# Fitting a nanobody to a helical site on an IrrE-like domain

This site mixes greasy side chains with charged and polar ones across a largely helical surface. A binder has to cover the nonpolar parts without stripping water from polar groups that it cannot partner. The target is an IrrE N-terminal-like domain-containing protein from Eubacteriales, and the binder is a nanobody.

Target sequence: MTNLEHLLELARHEKIMLLYQKLRNCSRDKLLGLYVWDPVAPCIILDESLHHNERLHTCVLAEELGHHFSGIRRNFMITSPGQDRITVSKDETGAMRWATDYLVPDAELMYAVSKLKLRSCWELAEHFQVTQFFMWRKLGFLRTCFRNTGIKVRSRDIFTVEMVPCMEIPAGMAR

Starting nanobody: QVQLQESGGGLVQPGGSLRLSCAASGTISRFFNYGWYRQAPGKERELVASINFNDITTYAESVEGRFTISRDNVKNTLYLQMNSLKPEDTAMYYCRDYRTGSWGQGTQVTVSS

A model of the two together, with the target as the first chain:
Amino acid sequence: MTNLEHLLELARHEKIMLLYQKLRNCSRDKLLGLYVWDPVAPCIILDESLHHNERLHTCVLAEELGHHFSGIRRNFMITSPGQDRITVSKDETGAMRWATDYLVPDAELMYAVSKLKLRSCWELAEHFQVTQFFMWRKLGFLRTCFRNTGIKVRSRDIFTVEMVPCMEIPAGMAR
Amino acid sequence: QVQLQESGGGLVQPGGSLRLSCAASGTISRFFNYGWYRQAPGKERELVASINFNDITTYAESVEGRFTISRDNVKNTLYLQMNSLKPEDTAMYYCRDYRTGSWGQGTQVTVSS
């Protein structure tokens, strides 16, 4: 069963309404997903283009589920005239942390680095079947946590991964 | 919300075995990732074993080959089977539900002759 199939089953289990629509690009950033909190019928809206990119689809769905599970239960409503009626409150840090911890658990990542000797962000992204950007965000969280929060991962193994070039992602690298 | 309750700890001689159980008020679910952690006095909590939504398990190097994490979706229970116990395994053991980051109250394991 693929990561995407697992996430779709999880959304169903949580009674989240999942909709696919053509999402508007009203700004410089492409909008691929939204989470709308509701005490009765929470909803995830995904861009239709994700049907043609399973890996990106998986990562976007995981992030929207991260809003659901990370405990931020707020409707963020933009009151400006002419805007959408519902604006998702997006704690990208909390939601992305949940998503990256879900799809790339710390223990499995440590195994991939220490035993499988995967050396780069793109090798790890291929191993976990996530986008390179998603993996780069996971690695960033681990660097910050290990330095500041006391999560007990052997720093040699993780910092060795961070010493492998995971350069800033060029615009075309996300393929 | 999930409340976790560990059980099965106790006093055991070196070389002995124990099986820890973790039950959740909302259920242990196949959809989520779980882990067992331990904390010895004066030390920080460390990961012992984990199981993900695909039933992939991982273990700390110090317990590999001796401990086994498992999940029973019928009984909605997470287990840690601990074999060949050593005095250095003495600690308070906690289960964790990664869905919310919740911890249980812990169960004490003491290995001494």

All structures and outcomes here are predictions from a model, and none has been checked by experiment. Numbering runs sequentially along each chain rather than following an antibody scheme. Each variant carries one swap in the nanobody and is compared with the reference, the best design up to that point.

## 1. F to G at position 53

This CDR2 swap comes out far behind in the prediction. The binder's F53 rests against target H6, Y102 and L103, while the glycine variant has no reliable placement. Removing the side chain probably takes away a surface that holds the loop against the helices.

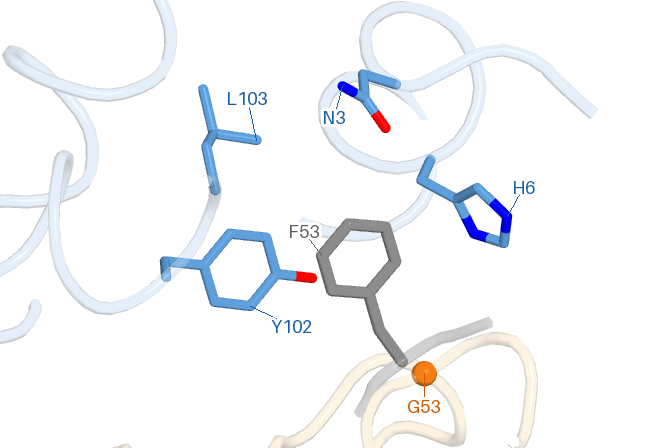
F (gray) to G (orange) at position 53, overlaid on the reference pose, with target N3, H6, Y102 and L103 in blue. Only one of the repeated predictions is pictured each time, with dashes for its possible hydrogen bonds; a bond that most other predictions lack is treated as absent in the text.

## 2. F to Y at position 53

Tyrosine also lands far behind, and its pose is uncertain. It keeps the ring that meets target H6, Y102 and L103 and adds only a hydroxyl, suggesting that this spot lacks either the room or a suitable partner for that group.

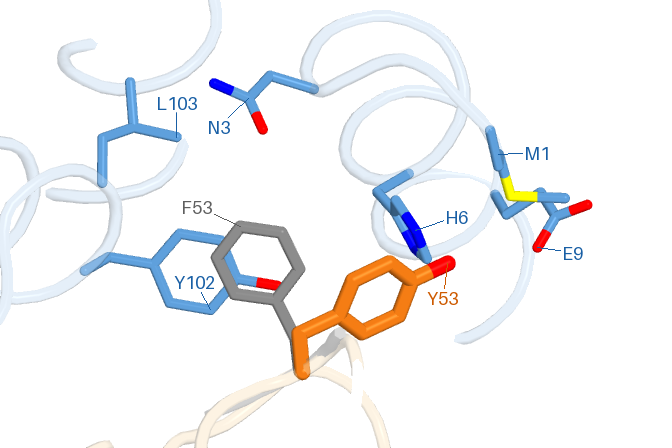
F to Y at position 53, overlaid on the reference pose, near target N3, H6, Y102 and L103.

## 3. F to V at position 31

The prediction puts this CDR1 variant far behind. The binder's F31 lies against target E9, L10 and H13, and its backbone hydrogen-bonds to target Y102. With valine, no dependable pose emerges; the short, branched side chain likely cannot span the same stretch of helix.

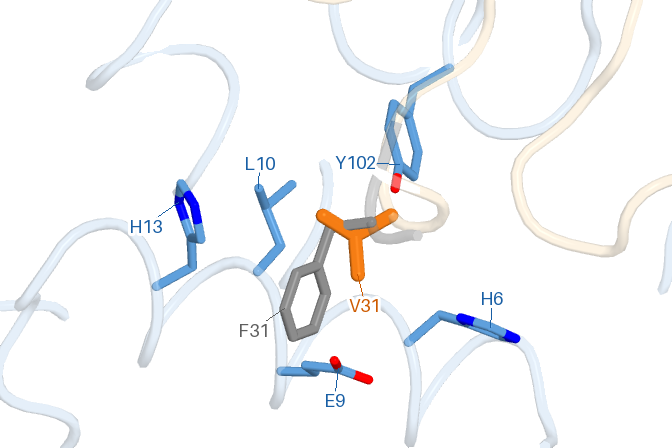
F to V at position 31, with target E9, L10, H13 and Y102.

## 4. F to L at position 53

With leucine, the design falls far behind the reference. The model cannot settle on a complex, even though the side chain remains nonpolar. The patch formed by target H6, Y102 and L103 seems to favor a flat ring over hydrophobic bulk alone.

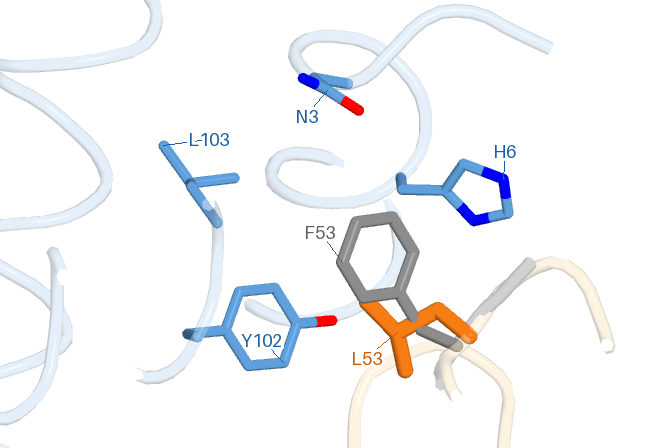
F to L at position 53, overlaid on the reference pose, beside target H6, Y102 and L103.

## 5. I to L at position 56

This CDR2 variant comes out behind. The binder's I56 only grazes target E108, yet its isomer leaves the pose unresolved. So faint a contact does not explain the loss.

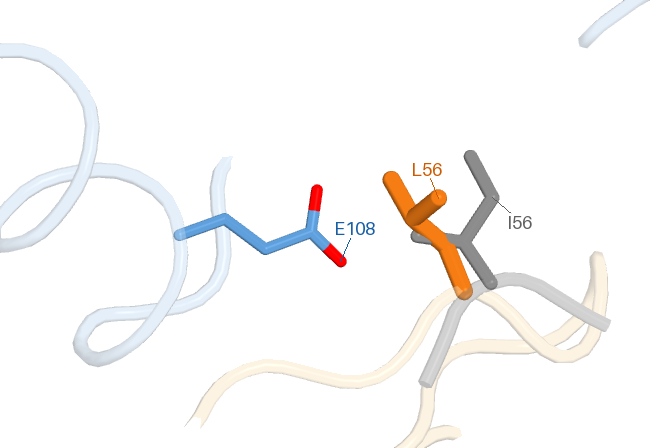
I to L at position 56, next to target E108.

## 6. F to L at position 32

Leucine at this CDR1 position ends up far behind in the prediction. The original ring bridges target L10 and F69, and the variant cannot be placed with confidence. A smaller, nonplanar side chain may fail to reach both parts of that hydrophobic surface.

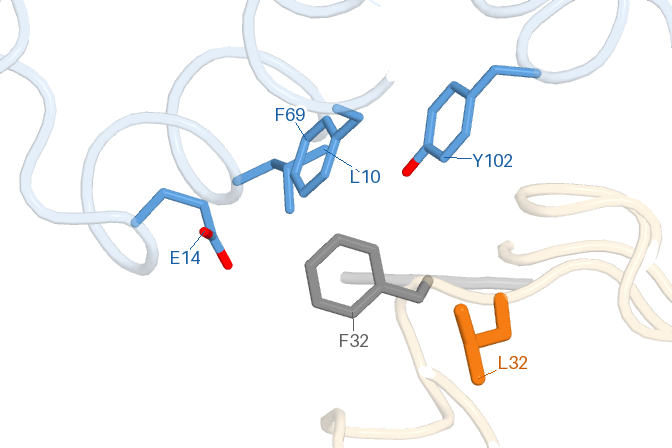
F to L at position 32, with target L10, E14, F69 and Y102.

## 7. F to T at position 31

Threonine comes out far behind. The ring that covers target E9, L10 and H13 is gone, and the docking becomes uncertain. Since similarly shaped valine also fares badly, lost size is a likelier common cause than added polarity.

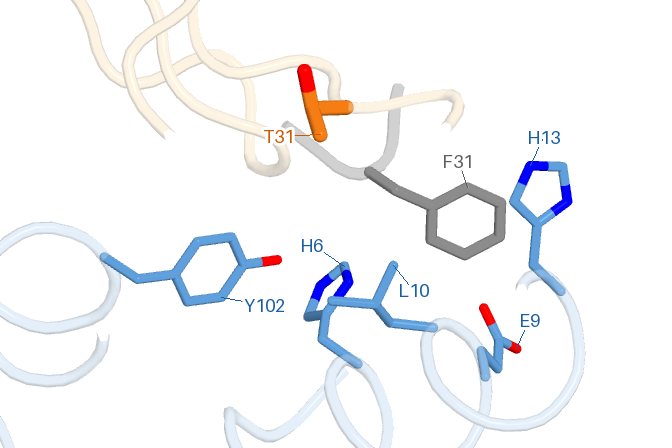
F to T at position 31, overlaid on the reference pose, with target E9, L10, H13 and Y102.

## 8. F to H at position 53

Histidine falls behind, though by less than the other swaps here. It stays against target H6 and Y102 and adds a hydrogen bond to target N3, but loses L103. The pose shifts: binder N52 gains packing against target E108, and binder T58 trades E108 for target Y111. A flat ring appears to preserve part of the fit, while this smaller, more polar one covers the nonpolar patch less well.

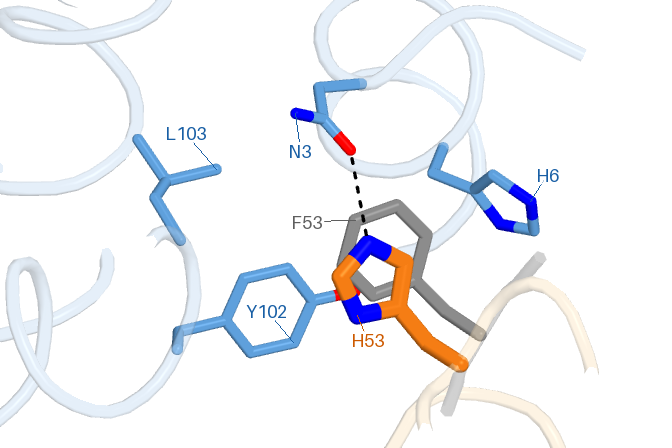
F to H at position 53, among target N3, H6, Y102 and L103.

## 9. R to F at position 30

This CDR1 swap leaves the variant far behind, so the starting design remains the reference. The binder's R30 forms a salt bridge with target E9, which phenylalanine cannot replace. Losing that charge pair plausibly explains why the model finds no trustworthy pose.

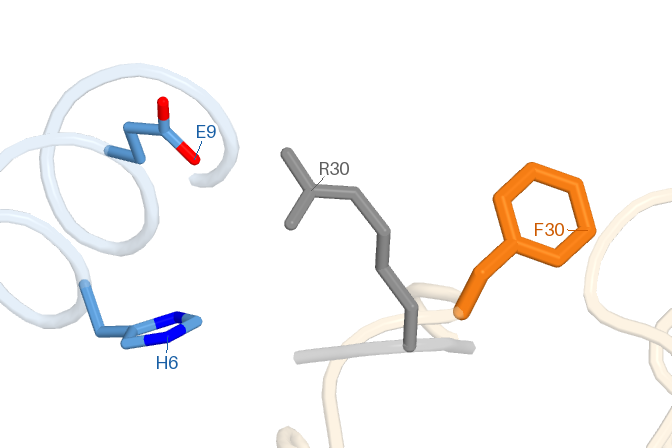
R to F at position 30, overlaid on the reference pose, near target H6 and E9.

## 10. R to H at position 99

This CDR3 variant comes out ahead in the prediction and becomes the reference. Arginine lies against target F69 and makes a backbone hydrogen bond to target W98; histidine retains the F69 contact. Elsewhere, binder N52 gains packing with target E108, binder N54 hydrogen-bonds to the backbone of target M1, and binder T58 exchanges target A107 for Y111. The compact ring may suit F69 and let CDR2 settle differently.

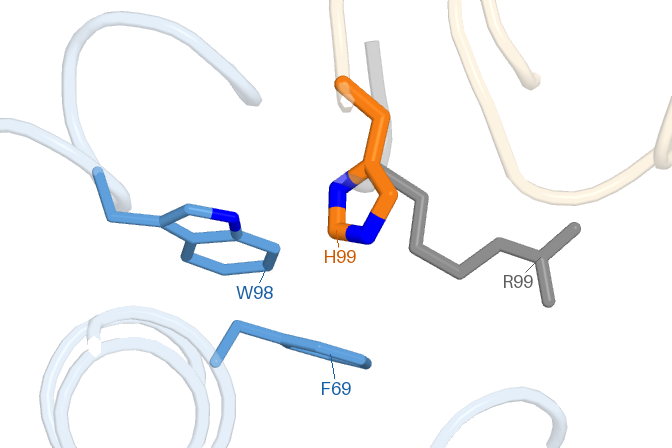
R to H at position 99, with target F69 and W98.

## 11. N to R at position 54

Arginine in this CDR2 position moves the design ahead and is carried forward with H99. Like asparagine, it leans on target H6 and hydrogen-bonds to the backbone of target M1, but the hydrogen bond to H6 gives way to one with target N3. Its length and flexibility probably help it reach polar partners near the target's N terminus.

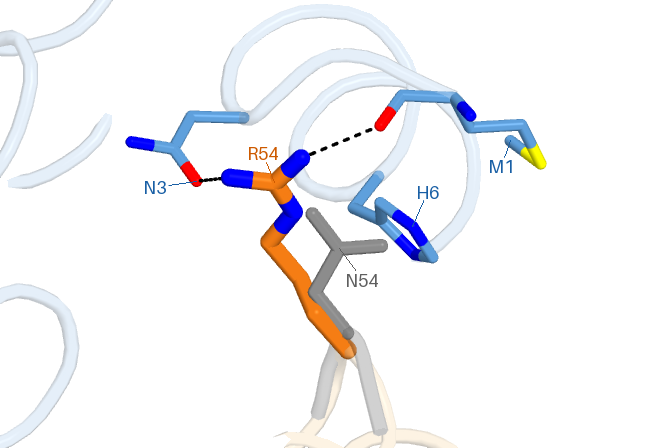
N to R at position 54, beside target M1, N3 and H6.

## 12. R to H at position 54

Against the updated reference, histidine comes out far behind. Arginine's contacts with target M1, N3 and H6 give way to an ill-defined complex. Length and charge are unlikely to be the whole story, since short, neutral asparagine supports a pose; the rigid ring may present its polar atoms at unsuitable angles.

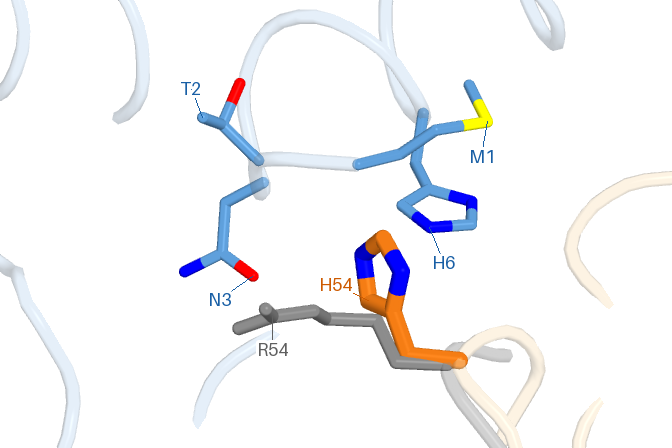
R to H at position 54, overlaid on the reference pose, with target M1, T2, N3 and H6.

## 13. R to N at position 96

The prediction places this CDR3 swap far behind. The binder's R96 merely brushes target N148, and asparagine makes no persistent contact. Other residues change more: binder H99 gains target Y102 but loses F69, along with a hydrogen bond to target W98 present in the current reference. Binder R54 also loses its bond to target M1. R96 may therefore matter indirectly, by supporting the shape of CDR3.

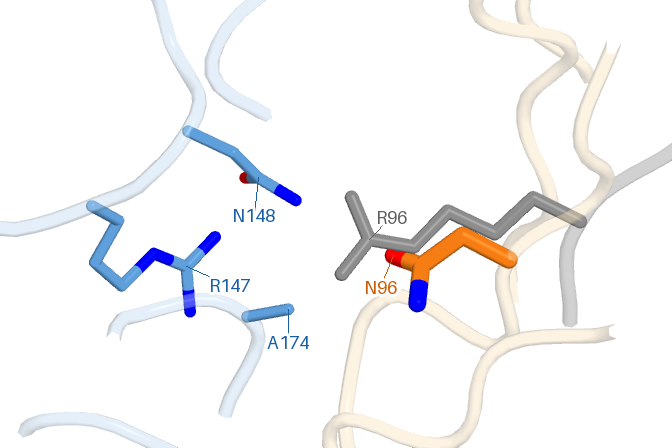
R to N at position 96, near target R147, N148 and A174.

## 14. N to D at position 52

Aspartate comes out ahead, and this CDR2 swap joins the reference. Locally it looks unfavorable: the side chain stays against target E108, but a hydrogen bond is replaced by two negative charges close together. However, binder R54 now forms a salt bridge with E108 and a hydrogen bond to the backbone of target L103, giving up M1. Binder I56 also closes in on E108, while framework L47 leaves target A107. Aspartate may help position the arginine, whose new contacts could outweigh the repulsion.

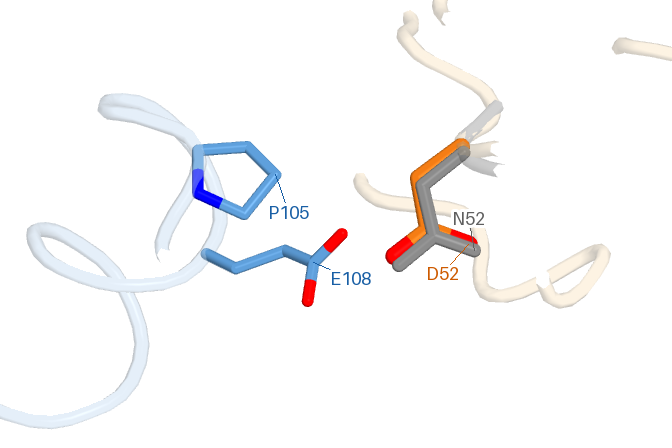
N to D at position 52, with target P105 and E108.

## 15. R to L at position 96

Leucine ends up behind in the prediction. In this reference, binder R96 sits against target I151, yet leucine keeps no lasting target contact despite being hydrophobic. The pose shifts and binder R54 loses its bond to the backbone of target L103. As with asparagine, a shorter, uncharged side chain here appears to disturb other parts of the interface.

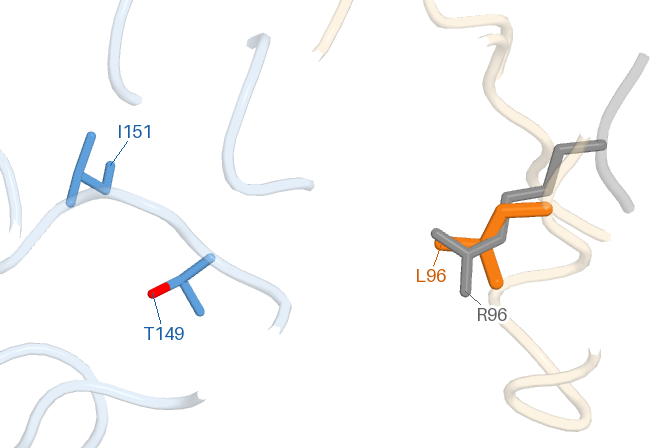
R to L at position 96, beside target T149 and I151.

## The resulting design

Variant 14 is the best overall, combining R to H at position 99, N to R at position 54 and N to D at position 52. It comes out far ahead of the start, with a confidently predicted interface.

Final nanobody: QVQLQESGGGLVQPGGSLRLSCAASGTISRFFNYGWYRQAPGKERELVASIDFRDITTYAESVEGRFTISRDNVKNTLYLQMNSLKPEDTAMYYCRDYHTGSWGQGTQVTVSS

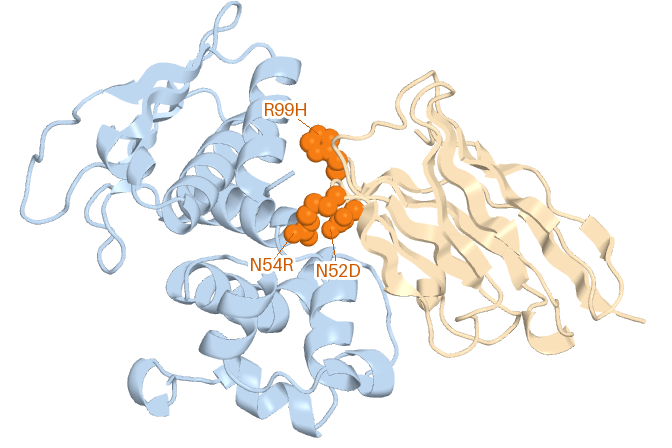
The whole final complex, with the target in pale blue, the binder in pale orange and the side chains that differ from the start as orange spheres.

## What this target wants

The predictions favor an aromatic core of binder phenylalanines: F31 against target E9, L10 and H13, F32 against target L10 and F69, and F53 against target H6, Y102 and L103. Hydrogen bonds from binder N33 and the F31 backbone also engage target Y102.

Around that core, they favor arginines at binder positions 30 and 54, paired with target E9 and E108, and histidine at 99 beside target F69 and W98. Aspartate is preferred at 52, although its benefit is seen only with R54 present. At the edges of the final model, binder I56 and T58 flank target E108, binder R96 and W103 meet target I151, and binder E61 pairs with target K115.

The predictions disfavor shrinking any of the core rings, adding a hydroxyl at 53, or placing phenylalanine at 30 or histidine at 54. They also argue against treating light contact as freedom to substitute, since binder I56 and R96 both come out ahead of the replacements tried.